The binder, an antibody Fv, covered a patch of a putative sheath terminator protein made up of a short helix and nearby loops, where exposed hydrophobic side chains lay among several arginines. All structures described here were modeled, and every effect on binding is a computed estimate that has not been tested by experiment.

Target sequence: MLKIKPAAGKAIRDPLTMKLLASEGEEKPRNSFWIRRLAAGDVVEVGSTENTADDTDAAPKKRSKSK

Starting design: VH: EVQLVESGGGLVQPGGSLRLSCAASGFTFSISTMNWVRQAPGKGLEWVGEIEPLVLDSTTHYAESVKGRFTISRDDSKNSLYLQMNSLKTEDTAVYYCARSGMGFVDPNGNLINDMPWGQGTTVTVSS VL: DIVMTQTPLSLSVTPGQPASISCKSSQSLLAGKGINFLNWVLQKPGQSPQRLIYEASKRDSGVPDRFSGSGSGTDFTLKISRVEAEDVGVYYCMQDIKGLTFGQGTKLEIK

A model of the two together, with the target as the first chain:
Amino acid sequence: MLKIKPAAGKAIRDPLTMKLLASEGEEKPRNSFWIRRLAAGDVVEVGSTENTADDTDAAPKKRSKSK
Amino acid sequence: EVQLVESGGGLVQPGGSLRLSCAASGFTFSISTMNWVRQAPGKGLEWVGEIEPLVLDSTTHYAESVKGRFTISRDDSKNSLYLQMNSLKTEDTAVYYCARSGMGFVDPNGNLINDMPWGQGTTVTVSS
Amino acid sequence: DIVMTQTPLSLSVTPGQPASISCKSSQSLLAGKGINFLNWVLQKPGQSPQRLIYEASKRDSGVPDRFSGSGSGTDFTLKISRVEAEDVGVYYCMQDIKGLTFGQGTKLEIK
């Protein structure tokens, strides 16, 4: 799964529901459709703390399993 | 059955205008990215441009060779794609194909949208 | 702009023999942790183009398994393990991450 939100100033809809993506982000399948949207700059990954988010999945975060 | 049928080709003088149509059926046109691709006689395939569905703001992109002269539009209520060609040049002589992009997702009906259908082409000849 | 370069531009093959076509892109086509936006398209004489391979190595429905694609990033290869008469035509590599861009084409003939 890929958590993404619209890039600033973009109005992006899910083609399955026709509804706007939530501005805080939603989970979407990691498929070629959504990957093209990332490459085009229509959406950005949520959870990136960097200026340009393309490569930040390396952030460590596996400390919490009590949830 | 998926079908794409181009029409509107013909003979036109340099500087003239022509409008091509592409009628689509057998798939959900309104969520599909559509392309125009051309092929000059004896030459390879050349992308002309694309138009994205409303879900992506119906954004258009064009090859540099046609920017400012060609306009792609769509009418989802008629399942139709259009190419308006203005200020035509002899080098625009080609067979023009419409093609749907592989989208890489499952449509609302549960069908995978990842094939890339092509029409049969319509011929545009630009000559004096 | 992404430039696609094919070699060879022409290929003459004895029936039953293998064929190999190379494609190089000016920019990486690898995105999303493992998706290569590289396709192979065949145009048979007198016909519209048809896609054979997507995502570098995946065959479209109905494409015989003698066709295989490989490569990643900027360097890609289409192989035909045993060329048959119906394989004649022009083969194009095509990127599809930013619009569509085609290589120059490779004409495959039977000798």

Residues are numbered sequentially along each chain, without an antibody numbering scheme. At the start, VH Ile31, Val55 and Phe105 gathered around target Pro15, while VH Leu56, Met103 and Phe105 lay against target Phe33. VL Ile35, Phe37 and Ile97 followed the target helix from Ser32 to Ala39. Target Arg36 was held between the two chains, by a salt bridge with VL Asp96 and by hydrogen bonds to the backbones of that residue and VH Gly102.

## Candidate 1: VH G104I

VH G104I, in CDR-H3, was predicted to be deleterious relative to the starting design. The glycine backbone had formed a hydrogen bond with target Asn31, and with isoleucine the binder could not be placed reliably. A branched side chain may have lacked room or restricted the shape of the loop. Glycine was retained.

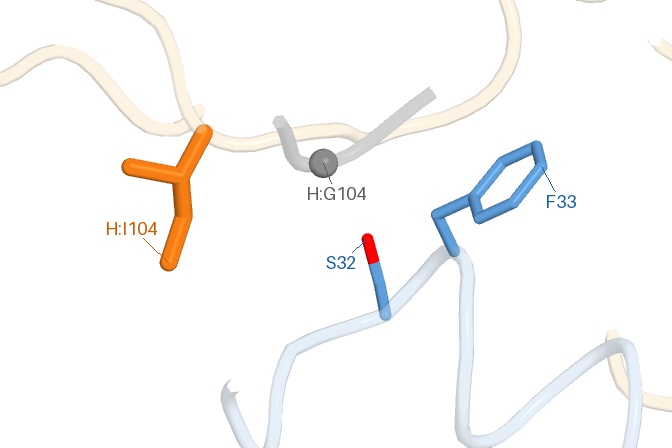
VH G104I near target Ser32 and Phe33, with the old side chain in gray, the new one in orange and target residues in blue. Here and below, any dashes link polar atoms that lie close in one sampled model; the discussion ignores those that don't recur across predictions.

## Candidate 2: VH L56D

The CDR-H2 substitution VH L56D was predicted to be deleterious. Leucine had rested against target Phe33 and Arg37, whereas the aspartate variant had no dependable binding geometry. An acid might seem a natural partner for arginine, but the shorter, charged side chain probably gave up useful nonpolar contact with the aromatic ring. The starting design stayed in place.

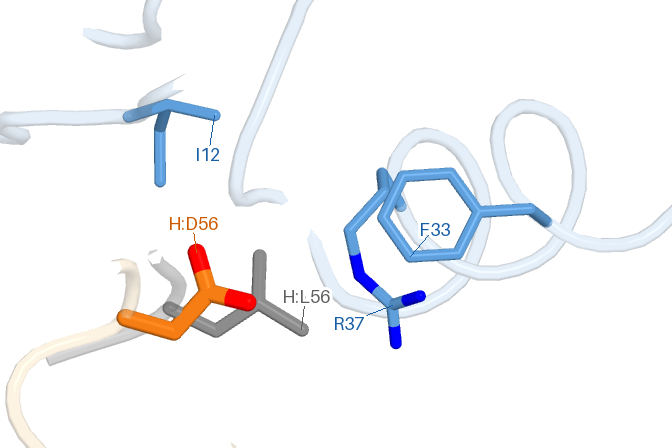
VH L56D, with the variant superimposed on the earlier design's pose, beside target Ile12, Phe33 and Arg37.

## Candidate 3: VH F105L

In CDR-H3, VH F105L was predicted to be beneficial. Leucine touched target Pro15 and Phe33, as phenylalanine had. Elsewhere, VH Pro108 lost contact with target Leu16, and VL Gly32 lost its backbone hydrogen bond to target Arg30. The contacts alone did not explain the gain, although a smaller hydrophobic group may have fitted more comfortably against the two target rings. This became the best design so far.

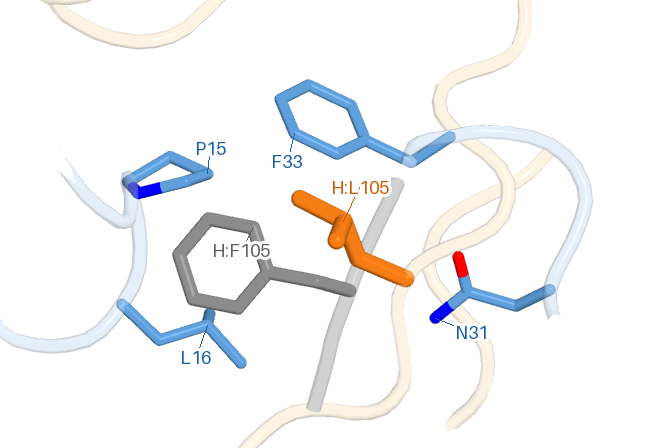
VH F105L with target Pro15, Leu16, Asn31 and Phe33.

## Candidate 4: VL D96N

Added to that design, VL D96N in CDR-L3 was predicted to be deleterious. Aspartate had made both a salt bridge and a backbone hydrogen bond with target Arg36, which asparagine only grazed. The binder shifted, and the arginine paired with VH Glu50 while losing its bond to VH Gly102. Since asparagine is close to aspartate in size, the missing charge was the likely cause. Aspartate was kept.

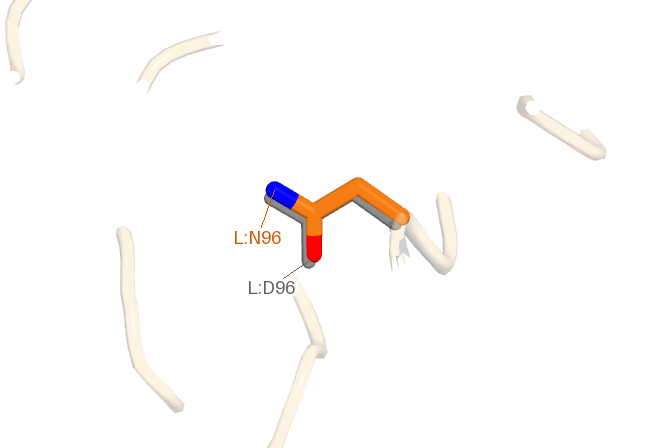
VL D96N, with the previous binder superimposed on the new pose and no target residue near enough to be drawn.

## Candidate 5: VL S28G

VL S28G was predicted to be neutral. This CDR-L1 serine had only brushed target Ala58, and glycine made no consistent contact. Removing a small side chain at the edge of the interface apparently cost little and offered little, and the substitution was not carried forward.

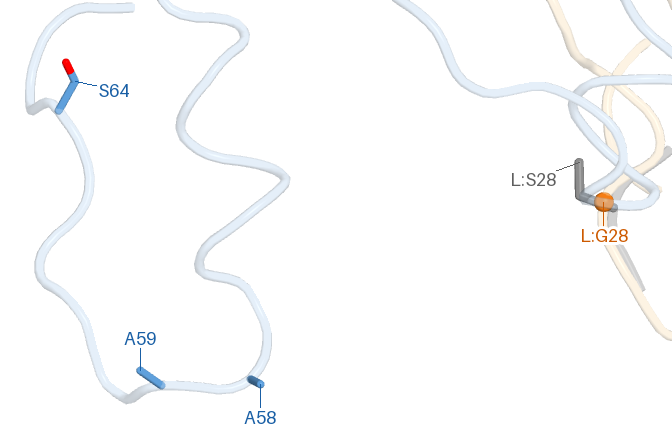
VL S28G with target Ala58, Ala59 and Ser64.

## Candidate 6: VL E55F

The prediction for VL E55F, in CDR-L2, was beneficial. Both side chains made only marginal contact with target Ser32, but the binder moved. Compared with the best design so far, it gained contact between VH Val55 and target Phe33, along with backbone hydrogen bonds from VH Met103 to target Phe33 and from VL Gly32 to target Arg30. VH Glu52 also moved away from the like charge of target Asp42.

In exchange, VH Ile31 left target Pro15, and VH Val55 lost a backbone hydrogen bond with target Arg13. The benefit may therefore have come indirectly, from the way the whole interface settled. VH F105L + VL E55F became the best design so far.

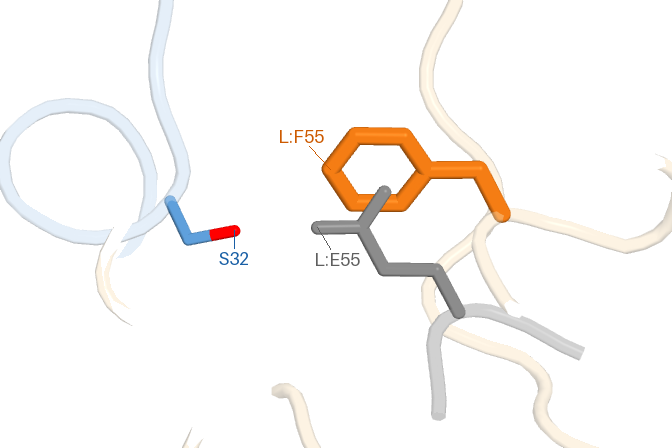
VL E55F beside target Ser32.

## Candidate 7: VL I97Q

On this background, VL I97Q was predicted to be strongly deleterious. The CDR-L3 isoleucine had lain against target Arg36 and Ala39, while glutamine scarcely reached Arg36. As the binder shifted, VH Leu105 parted from target Phe33, and backbone hydrogen bonds to target Arg30 and Arg36 were lost. New contacts by VH Ile31 and VL Lys33 did not compensate. A polar amide probably suited the surface around the target alanine poorly, and isoleucine stayed.

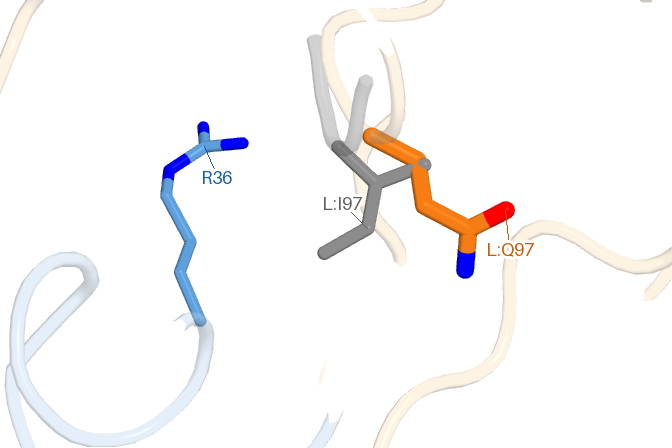
VL I97Q near target Arg36, with the previous binder superimposed on the new pose.

## Candidate 8: VL I35V

VL I35V, in CDR-L1, was predicted to be strongly deleterious. Isoleucine had reached both Arg30 and Ile35 of the target, but valine reached only the latter. VL Phe37 also lost contact with target Ser32, as did VL Ile97 with target Arg36. Removing a single carbon may have loosened the fit of several VL residues along the helix. The candidate was set aside.

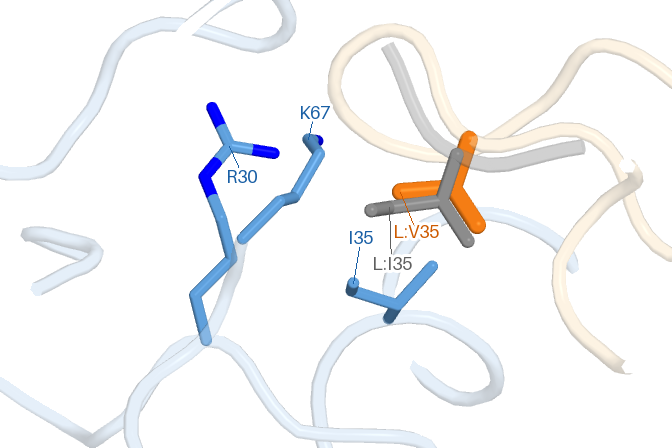
VL I35V with target Arg30, Ile35 and Lys67, the previous binder being overlaid on the new pose.

## Candidate 9: VL I97L

A neutral effect was predicted for VL I97L in CDR-L3. Leucine kept the contact with target Ala39 but gave up the one with Arg36. VH Met103 gained a backbone hydrogen bond with target Ser32, while VL Ile35 lost touch with target Arg30. Taken with the glutamine result, this suggested that hydrophobic contact near the alanine mattered more than the exact branching. The best design so far was unchanged.

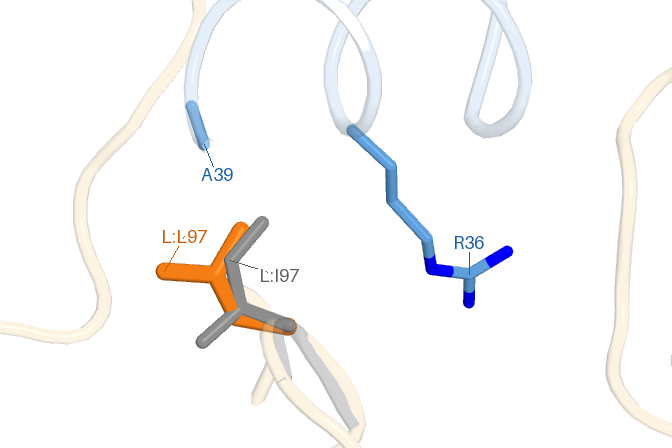
VL I97L beside target Arg36 and Ala39, with the previous binder overlaid on the new pose.

## Candidate 10: VH V55Y

In CDR-H2, VH V55Y was predicted to be strongly deleterious. Valine had sat among target Arg13, Pro15, Met18 and Phe33, and the tyrosine variant yielded no trustworthy arrangement of the complex. A position already so closely surrounded probably could not accommodate a large aromatic ring. Tyrosine was not adopted.

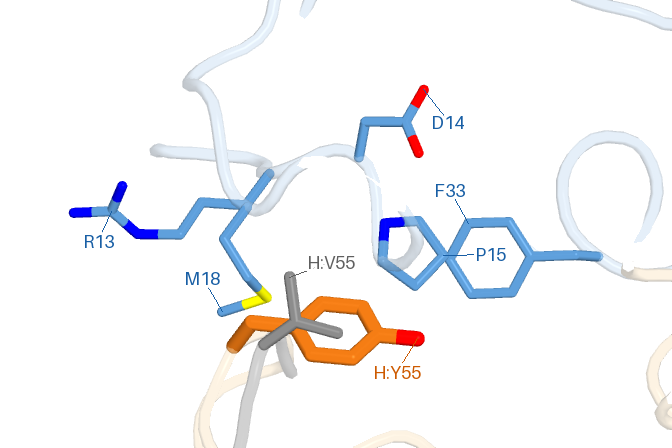
VH V55Y with target Arg13, Asp14, Pro15, Met18 and Phe33.

## Candidate 11: VL D96W

The CDR-L3 substitution VL D96W was predicted to be strongly deleterious. Tryptophan preserved the backbone hydrogen bond to target Arg36 and leaned on target Ile35 and Arg36, but the salt bridge disappeared and the binder took up a different pose. As with asparagine, the loss of charge was a likely penalty, perhaps compounded here by bulk. Aspartate remained.

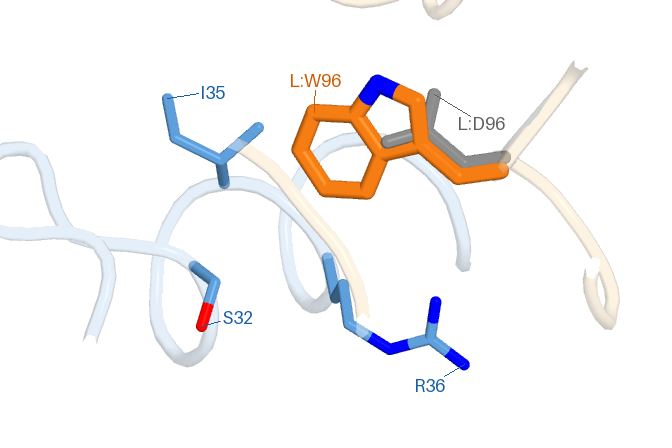
VL D96W near target Ser32, Ile35 and Arg36, with the previous binder superimposed on the new pose.

## Candidate 12: VH L105H

For VH L105H, the predicted effect was strongly deleterious. The CDR-H3 leucine had bridged target Pro15 and Phe33, whereas histidine left the binder's placement uncertain. Both phenylalanine and leucine had made these contacts, so the polarity of histidine seemed a likelier problem than its size. Leucine was retained.

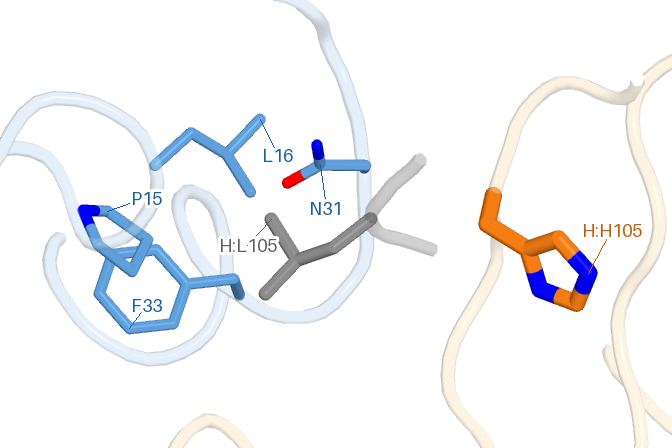
VH L105H, with the variant overlaid on the earlier design's pose, among target Pro15, Leu16, Asn31 and Phe33.

## Candidate 13: VH M103H

VH M103H, in CDR-H3, was predicted to be deleterious. Histidine kept the hydrogen bond between this residue's backbone and that of target Phe33, although the binder shifted. The contacts offered no clear explanation, but a rigid polar ring may have fitted less readily than flexible methionine. The substitution was dropped.

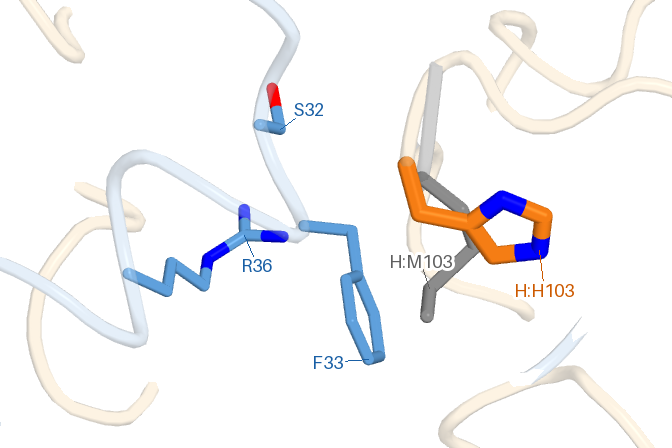
VH M103H with target Ser32, Phe33 and Arg36, the previous binder being overlaid on the new pose.

## Candidate 14: VL F37L

A strongly deleterious effect was predicted for VL F37L in CDR-L1. Phenylalanine had spanned target Ser32, Ile35 and Arg36, of which leucine touched only Ile35. In the shifted complex, target Arg36 gained a salt bridge with VH Glu50 but lost its bond to VH Gly102, and target Arg30 lost its bonds to the backbones of VL Gly32 and Lys33. The broad ring probably helped seat the binder on the helix, and it was kept.

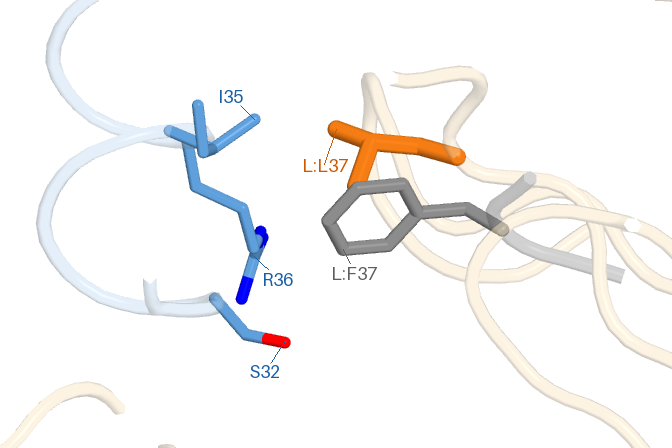
VL F37L beside target Ser32, Ile35 and Arg36.

## Candidate 15: VL F37Q

VL F37Q was predicted to be strongly deleterious. With glutamine in place of the ring that had covered target Ser32, Ile35 and Arg36, no convincing complex emerged. Neither an aliphatic nor a polar replacement had matched phenylalanine, which pointed to a preference for a flat, hydrophobic face here. The best design so far stood.

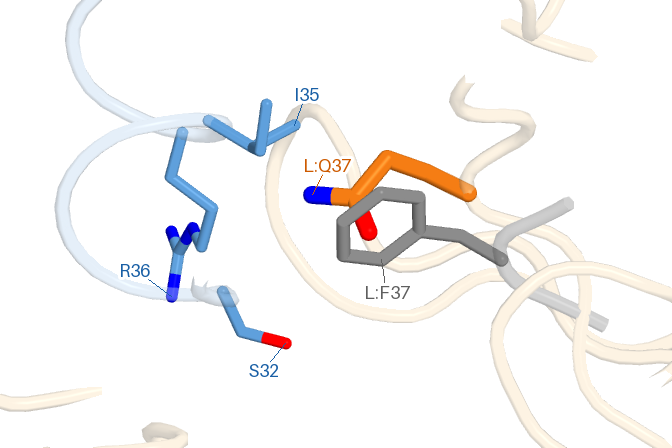
VL F37Q with target Ser32, Ile35 and Arg36.

## Candidate 16: VL I35L

In CDR-L1, VL I35L was predicted to be neutral. Leucine preserved the contacts with target Arg30 and Ile35, and VH Met103 added a backbone hydrogen bond with target Ser32. The contrast with valine suggested that side-chain size mattered more than branching. Contact with Arg30 was unlikely to be the whole reason, since VL I97L had lost it without penalty. Isoleucine stayed.

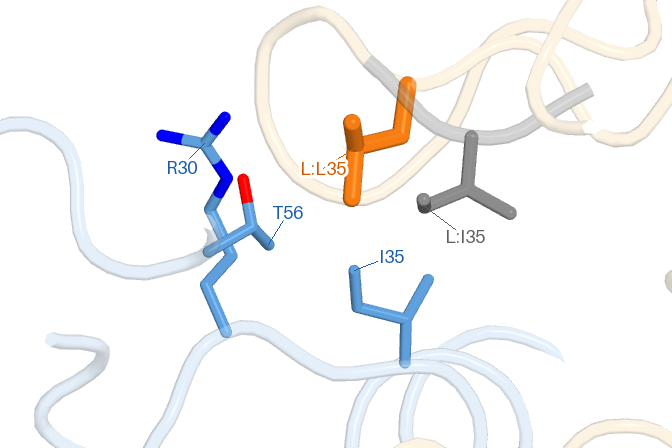
VL I35L near target Arg30, Ile35 and Thr56.

## Candidate 17: VH V55A

The CDR-H2 substitution VH V55A was predicted to be beneficial. Valine had touched target Arg13, Pro15, Met18 and Phe33. Alanine kept only Pro15, while the neighboring VH Leu54 came to rest on target Met18. A smaller residue may have let the loop settle into a tight space, consistent with the result for tyrosine. Alanine joined the two substitutions already carried in the best design so far.

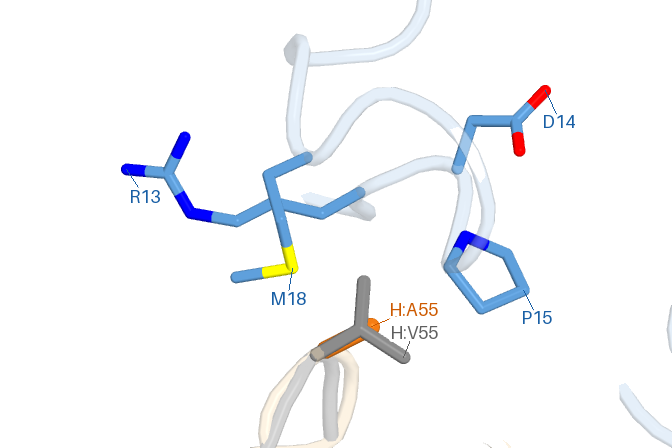
VH V55A among target Arg13, Asp14, Pro15 and Met18, with the previous binder superimposed on the new pose.

## Candidate 18: VH G104T

VH G104T was predicted to be strongly deleterious. The CDR-H3 glycine had made only glancing contact with target Asn31, Ser32 and Asp57, and the threonine variant could not be positioned with confidence. Threonine and isoleucine differ in polarity but both branch next to the backbone, so crowding or restricted backbone geometry could explain both results. Glycine was kept.

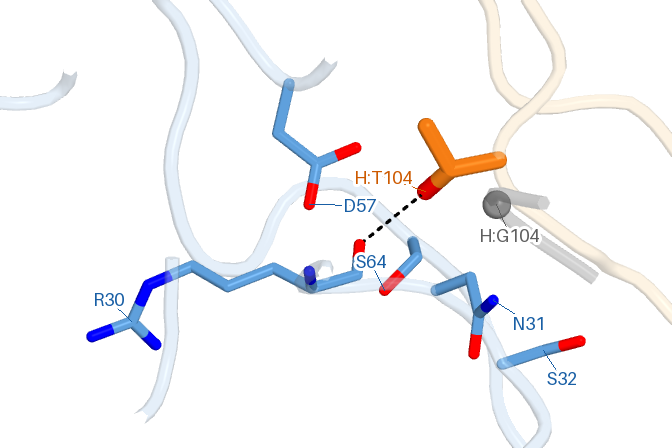
VH G104T with target Arg30, Asn31, Ser32 and Asp57.

## The resulting design

The best design overall was Candidate 17, VH V55A + VH F105L + VL E55F. It was predicted to be far better than the starting design, and its interface was modeled with confidence.

Final design: VH: EVQLVESGGGLVQPGGSLRLSCAASGFTFSISTMNWVRQAPGKGLEWVGEIEPLALDSTTHYAESVKGRFTISRDDSKNSLYLQMNSLKTEDTAVYYCARSGMGLVDPNGNLINDMPWGQGTTVTVSS VL: DIVMTQTPLSLSVTPGQPASISCKSSQSLLAGKGINFLNWVLQKPGQSPQRLIYFASKRDSGVPDRFSGSGSGTDFTLKISRVEAEDVGVYYCMQDIKGLTFGQGTKLEIK

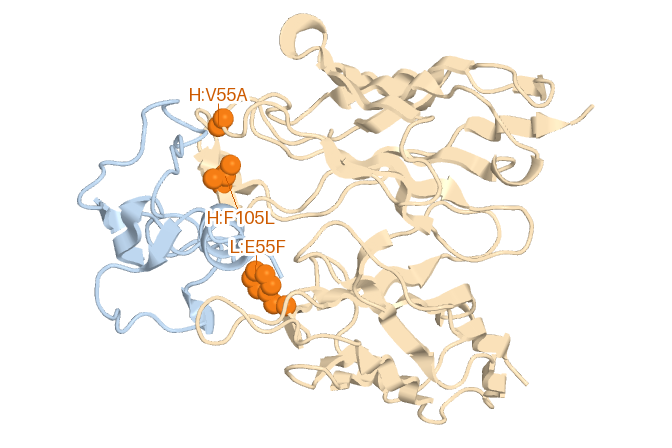
The whole final complex, with the target in pale blue, the binder in pale orange and the side chains that differ from the start as orange spheres.

This model also engaged a later stretch of the target. VL Phe55 lay against target Thr56 and Asp57, and VL Ile35 now met target Ala53 and Thr56. VH Leu112 and Asn114 touched target Asp57, VH Val106 reached target Pro60, and VL Lys33 formed a salt bridge with target Glu45.

## What the predictions favored

Along the target helix, the predictions favored an acidic residue at VL 96 to pair with Arg36, and phenylalanine at VL 37 to cover Ser32, Ile35 and Arg36. Isoleucine and leucine served about equally at VL 35 and VL 97, and phenylalanine was preferred to glutamate at VL 55.

Around target Pro15 and Phe33, they favored modest hydrophobic side chains: alanine at VH 55 and leucine at VH 56 and VH 105. Backbone hydrogen bonds completed the interface, linking VH Gly102 to target Arg36, VH Met103 to target Phe33, and VL Gly32 and Lys33 to target Arg30.

The predictions argued against removing the charge at VL 96, shrinking VL 35 or VL 37, placing a large ring at VH 55, or replacing VH Gly104 with a branched residue. They also disfavored the polar or charged replacements tried at VH 56, 103 and 105 and at VL 37 and 97, where nonpolar side chains suited this target better.